User: The target is the Fe-S protein assembly co-chaperone HscB from Candidatus Neoehrlichia lotoris.

Target sequence: MSENYFSLLQLNICFSIDLKLLEQNYITIQRAYHPDCFSSQSDKKLALEYISKINKAYQVLKSPLSRAEYILQLKNIKLSSYDDQCIIKEVFQVQESSTNLHNEILACIQNIENFFSKNDLYEAAKQTNKLKYLSKGKTYAAH

Starting antibody Fv, with heavy (HC) and light (LC) chains each numbered sequentially: VH: EVQLVESGGGLVKPGGSLKLSCAASGFDFSSKSISWVRQTPEKRLEWVAMILNVGNPGYYPDSVKGRFTISRDNAKNTLYLQMSSLRSEDTAMYYCARRSDHDAFDYWGQGTLVTVSS VL: DIQMTQSPASQSASLGESVTITCLASQTIDDALAWYQQKPGKSPQLLIYAASNLADGVPSRFSGSGSGTKFSFKISSLQAEDFVSYYCQQSDGHPVTFGGGTKLEIK

Reply: All structures and binding effects here are computed rather than measured, so they may be mistaken.

User: Is the first step, valine in place of HC Leu52 and glutamine in place of HC Pro57, bad news for binding?

Reply: Yes, predicted binding suffers. Leu52 nestles among target Tyr33, Phe38, Asp43 and Ala47, while Pro57 rests against target Tyr50. The variant cannot be placed reliably, so lost nonpolar packing is only a possible cause. The starting design remains the template, the best so far.

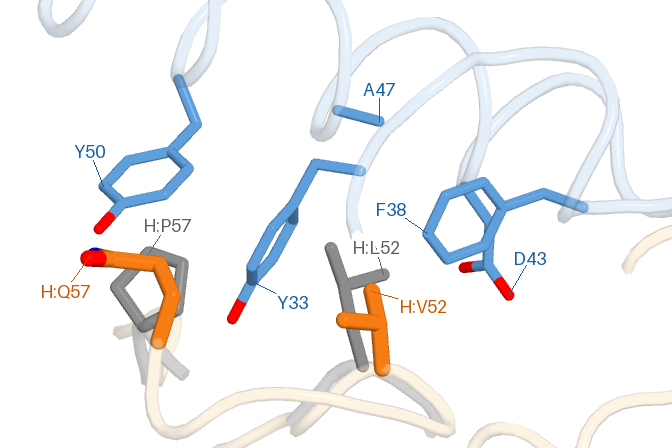
Valine at HC 52 and glutamine at HC 57 near target Tyr33, Phe38 and Tyr50, with old side chains gray, new ones orange and target residues blue. Only one of the repeated predictions is pictured each time, with dashes for its possible hydrogen bonds; the discussion ignores those that don't recur across predictions.

User: Which way, if any, does binding move with arginine in place of HC Asp103 and threonine in place of LC Ser91?

Reply: Sharply downward in the prediction, so the template stays. Asp103 hydrogen-bonds to target Ser40 and Ser42, whereas Ser91 only grazes Ser42. No dependable pose emerges. Arginine cannot accept hydrogen bonds as aspartate does, which may contribute.

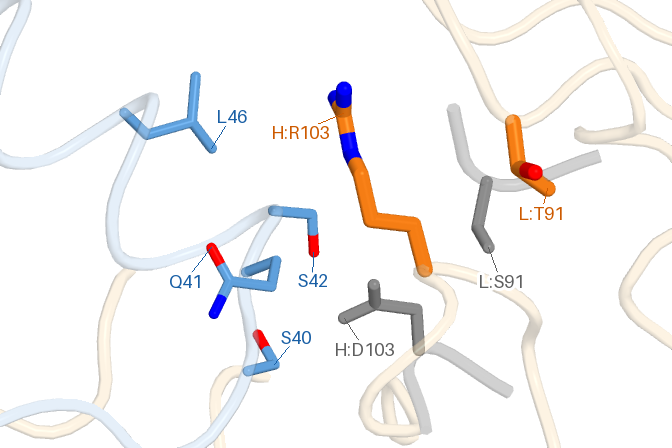
Arginine at HC 103 and threonine at LC 91, with target Ser40, Gln41, Ser42 and Leu46.

User: What happens with isoleucine in place of HC Asn53 and tyrosine in place of HC Pro57?

Reply: Predicted binding goes up, and both mutations enter the template. Isoleucine lies against target Phe38, as asparagine does. Tyrosine keeps proline's contact with target Tyr50, reaches target Leu8 and hydrogen-bonds to target Glu3 and Lys53. Nearby, HC Val54 gains contact with target Ala32, while HC Asn56 loses its backbone bond to target Tyr33. The long, hydroxyl-tipped ring plausibly helps, though isoleucine may share the credit.

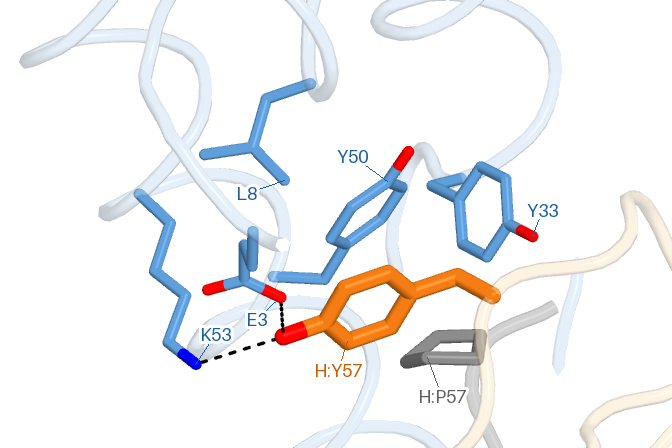
Tyrosine at HC 57, with target Glu3, Leu8, Tyr33, Tyr50 and Lys53.

User: Do arginine in place of HC Ser33 and tyrosine in place of HC Asp103 leave the target more firmly bound?

Reply: No, the expected hold is far weaker, and neither is kept. Ser33 hydrogen-bonds to target Asp43, and Asp103 to target Ser40 and the Ser42 backbone. Arginine might seem a natural partner for Asp43, but the variant has no trustworthy pose. Perhaps this polar patch lacks room for bulky replacements.

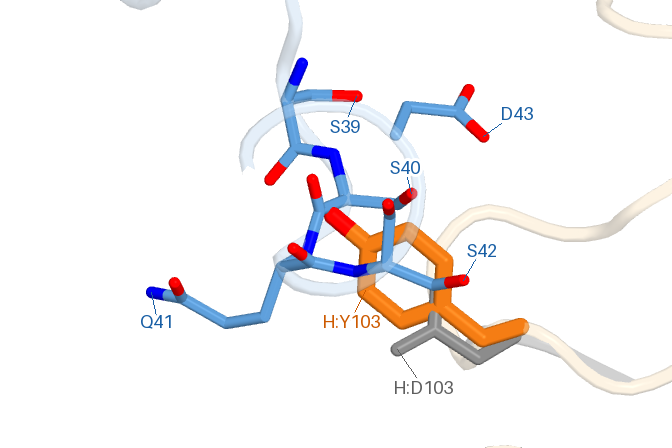
Tyrosine at HC 103, overlaid on the template's pose beside target Ser39 through Asp43.

User: Suppose we have tyrosine in place of HC Leu52 and glutamate in place of HC Asp103. Is the binder poorer?

Reply: Yes, far poorer by prediction, so the template stands. Leu52 fits among target Tyr33, Phe38, Asp43, Leu46 and Ala47, where tyrosine may be too large. Glutamate keeps Asp103's charge but could overshoot target Ser40 and Ser42. Without a reliable structure, both ideas remain guesses.

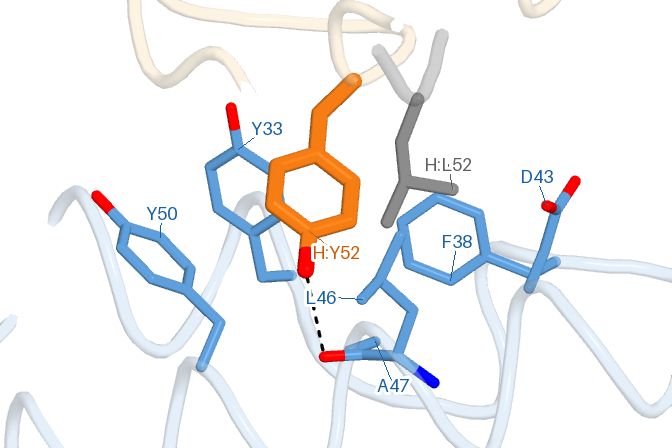
Tyrosine at HC 52, with target Tyr33, Phe38, Asp43, Leu46 and Ala47.

User: Label histidine in place of HC Ser33 plus proline in place of HC Asp103: beneficial, detrimental or neutral?

Reply: Strongly detrimental, as computed, and both are dropped. This step replaces the side chains that bond to target Asp43 and Ser40, and the new contacts are uncertain. Proline offers no side-chain hydrogen bonds and may also distort the CDR-H3 loop.

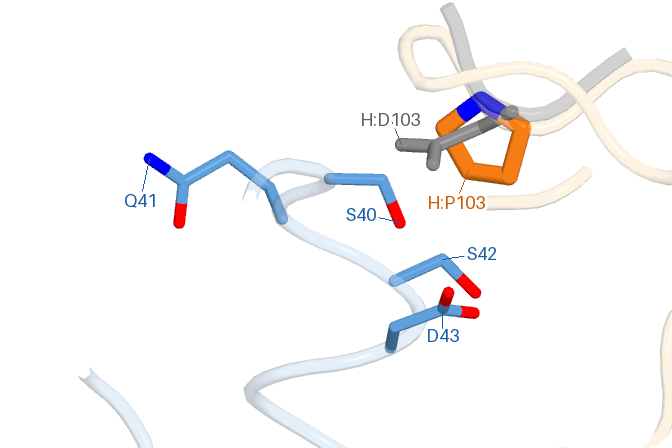
Proline at HC 103, overlaid on the template's pose beside target Ser40 through Asp43.

User: Frankly, are asparagine in place of HC Val54 and lysine in place of HC Arg99 bad news?

Reply: No, good news: predicted binding rises, and both join the template. Valine touches target Ala32 and Tyr33, with a backbone bond to the latter. Asparagine gives up Tyr33 but stays against Ala32 and hydrogen-bonds to its backbone. Lysine preserves arginine's bond to target Ser42 and adds a salt bridge to target Asp43.

HC Asp103 also gains a bond to the target's Gln41 backbone, though it now sits near the like-charged Asp43. Lysine may ease that repulsion, but neither mutation is tested alone.

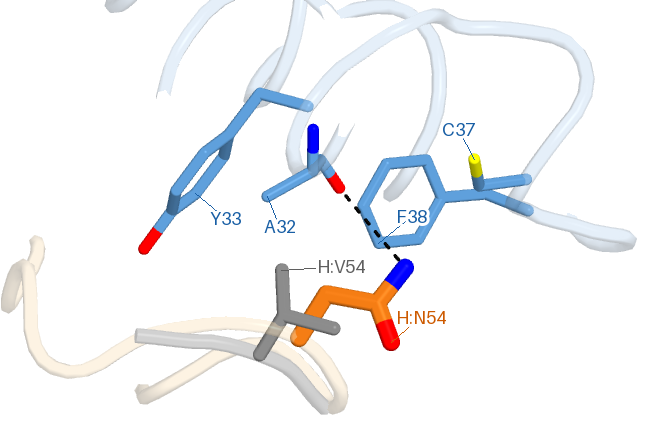
Asparagine at HC 54, with target Ala32, Tyr33, Cys37 and Phe38.

User: In what direction, if any, do threonine in place of HC Asp28 and methionine in place of HC Ile34 move binding?

Reply: Upward, by prediction, making this the new template. Neither position touches the target steadily before or after, and HC Met50 loses its contact with target Leu46. The contacts do not explain the gain.

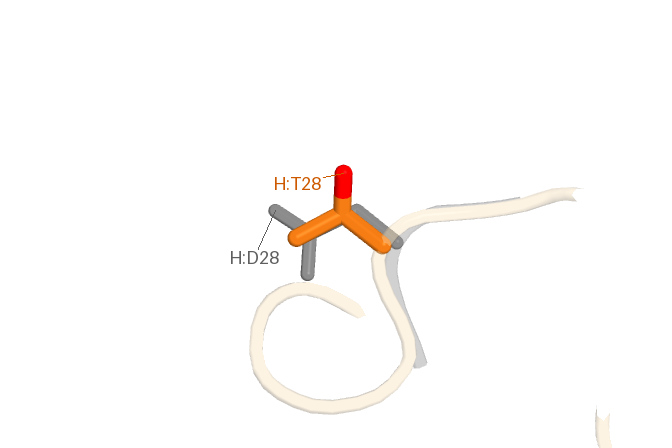
Threonine at HC 28, with no target residue close enough to draw.

User: What becomes of binding with phenylalanine in place of HC Tyr59 and serine in place of HC Asp101?

Reply: It is expected to stay about level, so the template is unchanged. Phenylalanine loses tyrosine's hydrogen bond to the target's Leu46 backbone but still leans on Leu46 and Tyr50. Serine trades aspartate's bond to target Ser39 for faint contact with Ser39 and Ser40. Both bonds appear dispensable here.

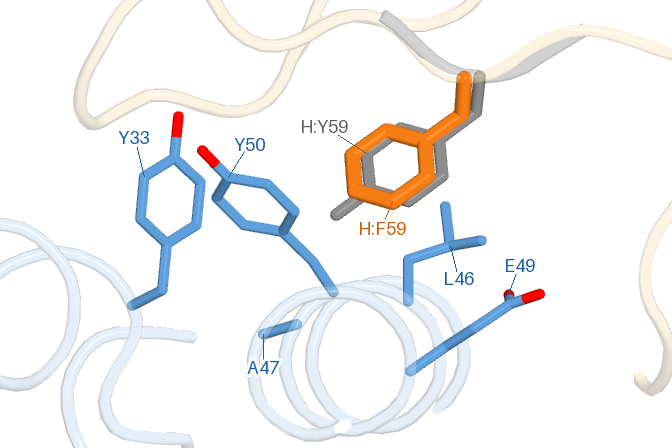
Phenylalanine at HC 59, with target Leu46, Ala47, Glu49 and Tyr50.

User: I'm curious whether serine in place of both HC Gly55 and HC Tyr57 holds the target more firmly.

Reply: No, much less firmly in the model, and the pair is discarded. Tyr57 bonds to target Glu3 and Lys53, presses against target Tyr50 and uses its backbone to bond to target Tyr33. Ser57 merely brushes those two tyrosines. Ser55 gains packing and hydrogen bonds with Tyr33, which glycine hardly reaches, and HC Asp101 settles against target Ser39. These additions apparently cannot replace the ring and its bonds.

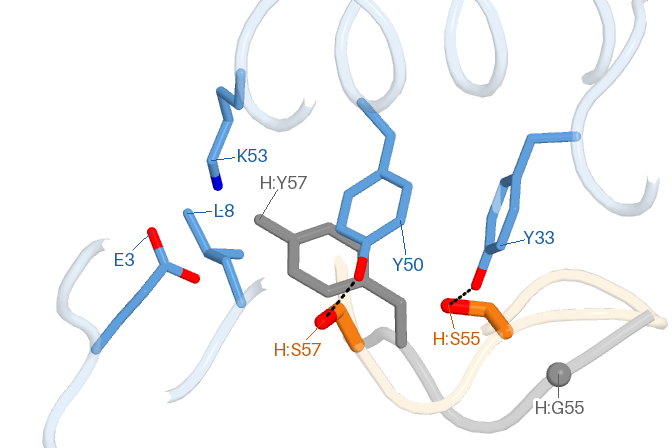
Serines at HC 55 and 57, with target Glu3, Tyr33, Tyr50 and Lys53.

User: Given alanine in place of HC Leu52 and leucine in place of LC Asp92, would this be a poorer binder?

Reply: Yes, a much poorer one is predicted, so the template holds. Alanine is probably too small to fill leucine's space among target Tyr33, Phe38 and Leu46. Asp92 makes a backbone hydrogen bond and a salt bridge with target Lys45, and uncharged leucine cannot keep that bridge. The variant's pose is too uncertain to confirm either explanation.

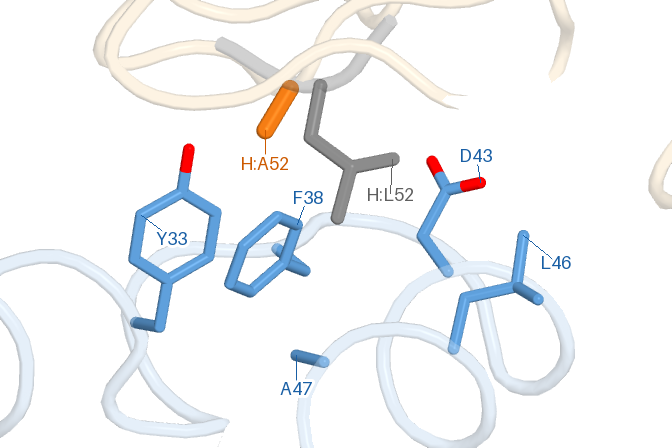
Alanine at HC 52, with target Tyr33, Phe38, Asp43, Leu46 and Ala47.

User: Which label fits tryptophan in place of HC Tyr57 and glutamate in place of HC Tyr59: beneficial, detrimental or neutral?

Reply: Highly detrimental in the prediction, and neither is kept. Tryptophan retains the backbone bond to target Tyr33 and touches target Leu46 and Tyr50, but forfeits the bonds to Glu3 and Lys53. Glutamate still touches Leu46, yet loses the bond to its backbone and the Tyr50 contact. It also approaches target Glu49, probably causing repulsion. New contacts from HC Asn54 and Asn56 to target Tyr33 seem insufficient to compensate.

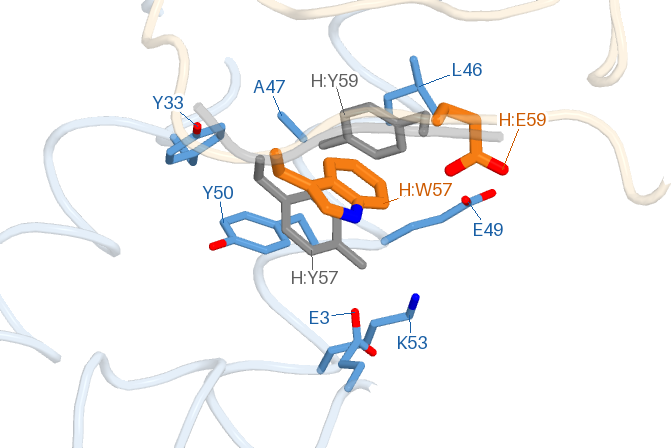
Tryptophan at HC 57 and glutamate at HC 59, with target Glu3, Leu46, Glu49, Tyr50 and Lys53.

User: Are glycine in place of HC Ser33 and histidine in place of HC Asn54 bad news for binding?

Reply: Yes, modelled binding weakens, and the template stays. Glycine loses serine's hydrogen bond to target Asp43. Histidine keeps asparagine's interactions with target Ala32 and adds packing against target Tyr33 and Phe38. HC Asn56 now bonds to target Tyr33 and touches it and Tyr50, while HC Tyr57 loses its backbone bond to Tyr33. The lost bonds may outweigh the additions.

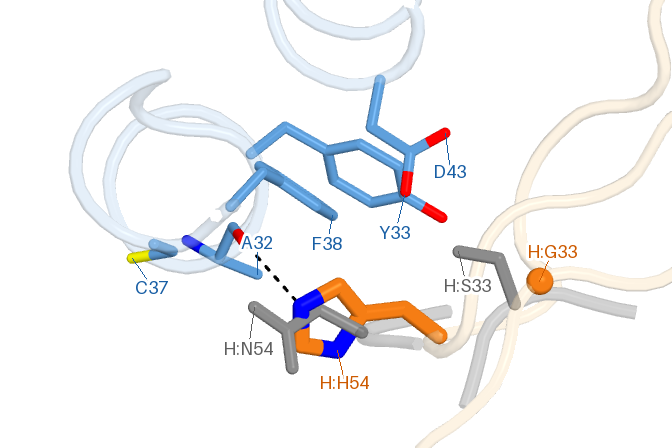
Histidine at HC 54 and glycine at HC 33, with target Ala32, Tyr33, Phe38 and Asp43.

User: Where, if anywhere, do proline in place of HC Ile53 and tryptophan in place of HC Tyr57 take binding?

Reply: Downward, as computed, so both are left behind. Proline preserves isoleucine's contact with target Phe38. Tryptophan lies against target Leu8, Tyr50 and Lys53, but the hydrogen bonds to target Glu3, Lys53 and Tyr33 disappear. Aromatic bulk alone seems inadequate, although proline could also strain the loop.

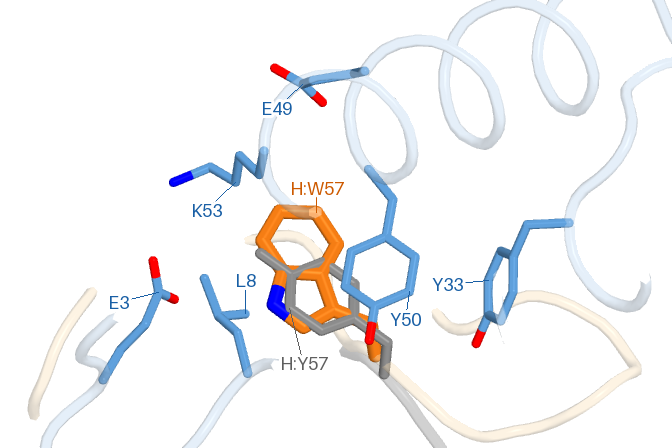
Tryptophan at HC 57, with target Glu3, Leu8, Tyr33, Tyr50 and Lys53.

User: What happens to binding with isoleucine in place of HC Gly55 and threonine in place of HC Asp101?

Reply: It is predicted to fall, leaving the template unchanged. Isoleucine reaches target Ile29, Ala32 and Tyr33, where glycine only skims Tyr33, but HC Tyr57 loses its backbone bond to that residue. Threonine gives up aspartate's bond to target Ser39, scarcely meeting it or Ser40. Since the variant with serine at HC 101 tolerates that loss, a disturbed CDR-H2 loop is the likelier cause.

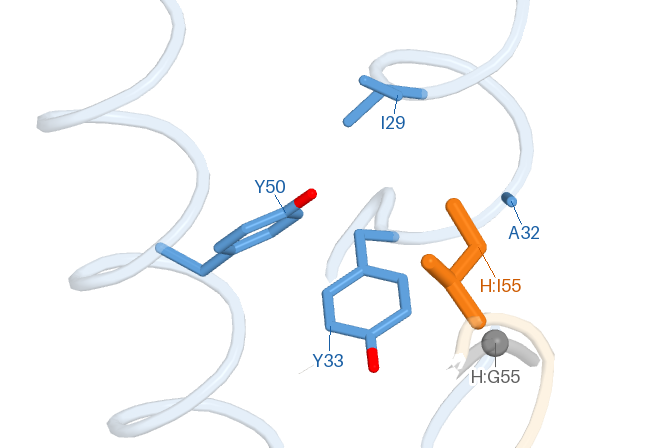
Isoleucine at HC 55, with target Ile29, Ala32, Tyr33 and Tyr50.

User: Which design is best overall?

Reply: The template carrying HC Thr28, Met34, Ile53, Asn54, Tyr57 and Lys99, with LC unchanged. It is predicted to bind far better than the start, with moderate confidence in its interface.

Final sequence: VH: EVQLVESGGGLVKPGGSLKLSCAASGFTFSSKSMSWVRQTPEKRLEWVAMILINGNYGYYPDSVKGRFTISRDNAKNTLYLQMSSLRSEDTAMYYCARKSDHDAFDYWGQGTLVTVSS VL: DIQMTQSPASQSASLGESVTITCLASQTIDDALAWYQQKPGKSPQLLIYAASNLADGVPSRFSGSGSGTKFSFKISSLQAEDFVSYYCQQSDGHPVTFGGGTKLEIK

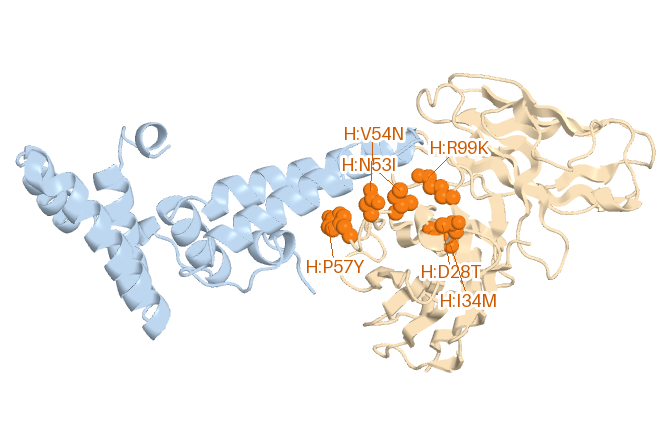
The whole final complex, with the target pale blue, the binder pale orange and side chains that differ from the start as orange spheres.

User: What does this target want from a binder?

Reply: In CDR-H2, the predictions favor a medium-sized nonpolar leucine at HC 52, among target Tyr33, Phe38 and Leu46, and tyrosine at HC 57, whose ring meets target Tyr50 while its hydroxyl reaches Glu3 and Lys53. The favored loop also has Ile53 against target Phe38, Asn54 bonding to target Ala32, glycine at HC 55 and an aromatic ring at HC 59.

Around target Ser40 through Lys45, they favor closely fitted polar partners: small HC Ser33 and positive HC Lys99 for target Asp43, short acidic HC Asp103 for target Ser40 and Ser42, and acidic LC Asp92 for target Lys45.

They disfavor shrinking or enlarging HC Leu52, replacing HC Ser33, Tyr57 or Asp103, and placing negative charge near target Glu49. Every step pairs two mutations, so each single-position preference is an inference.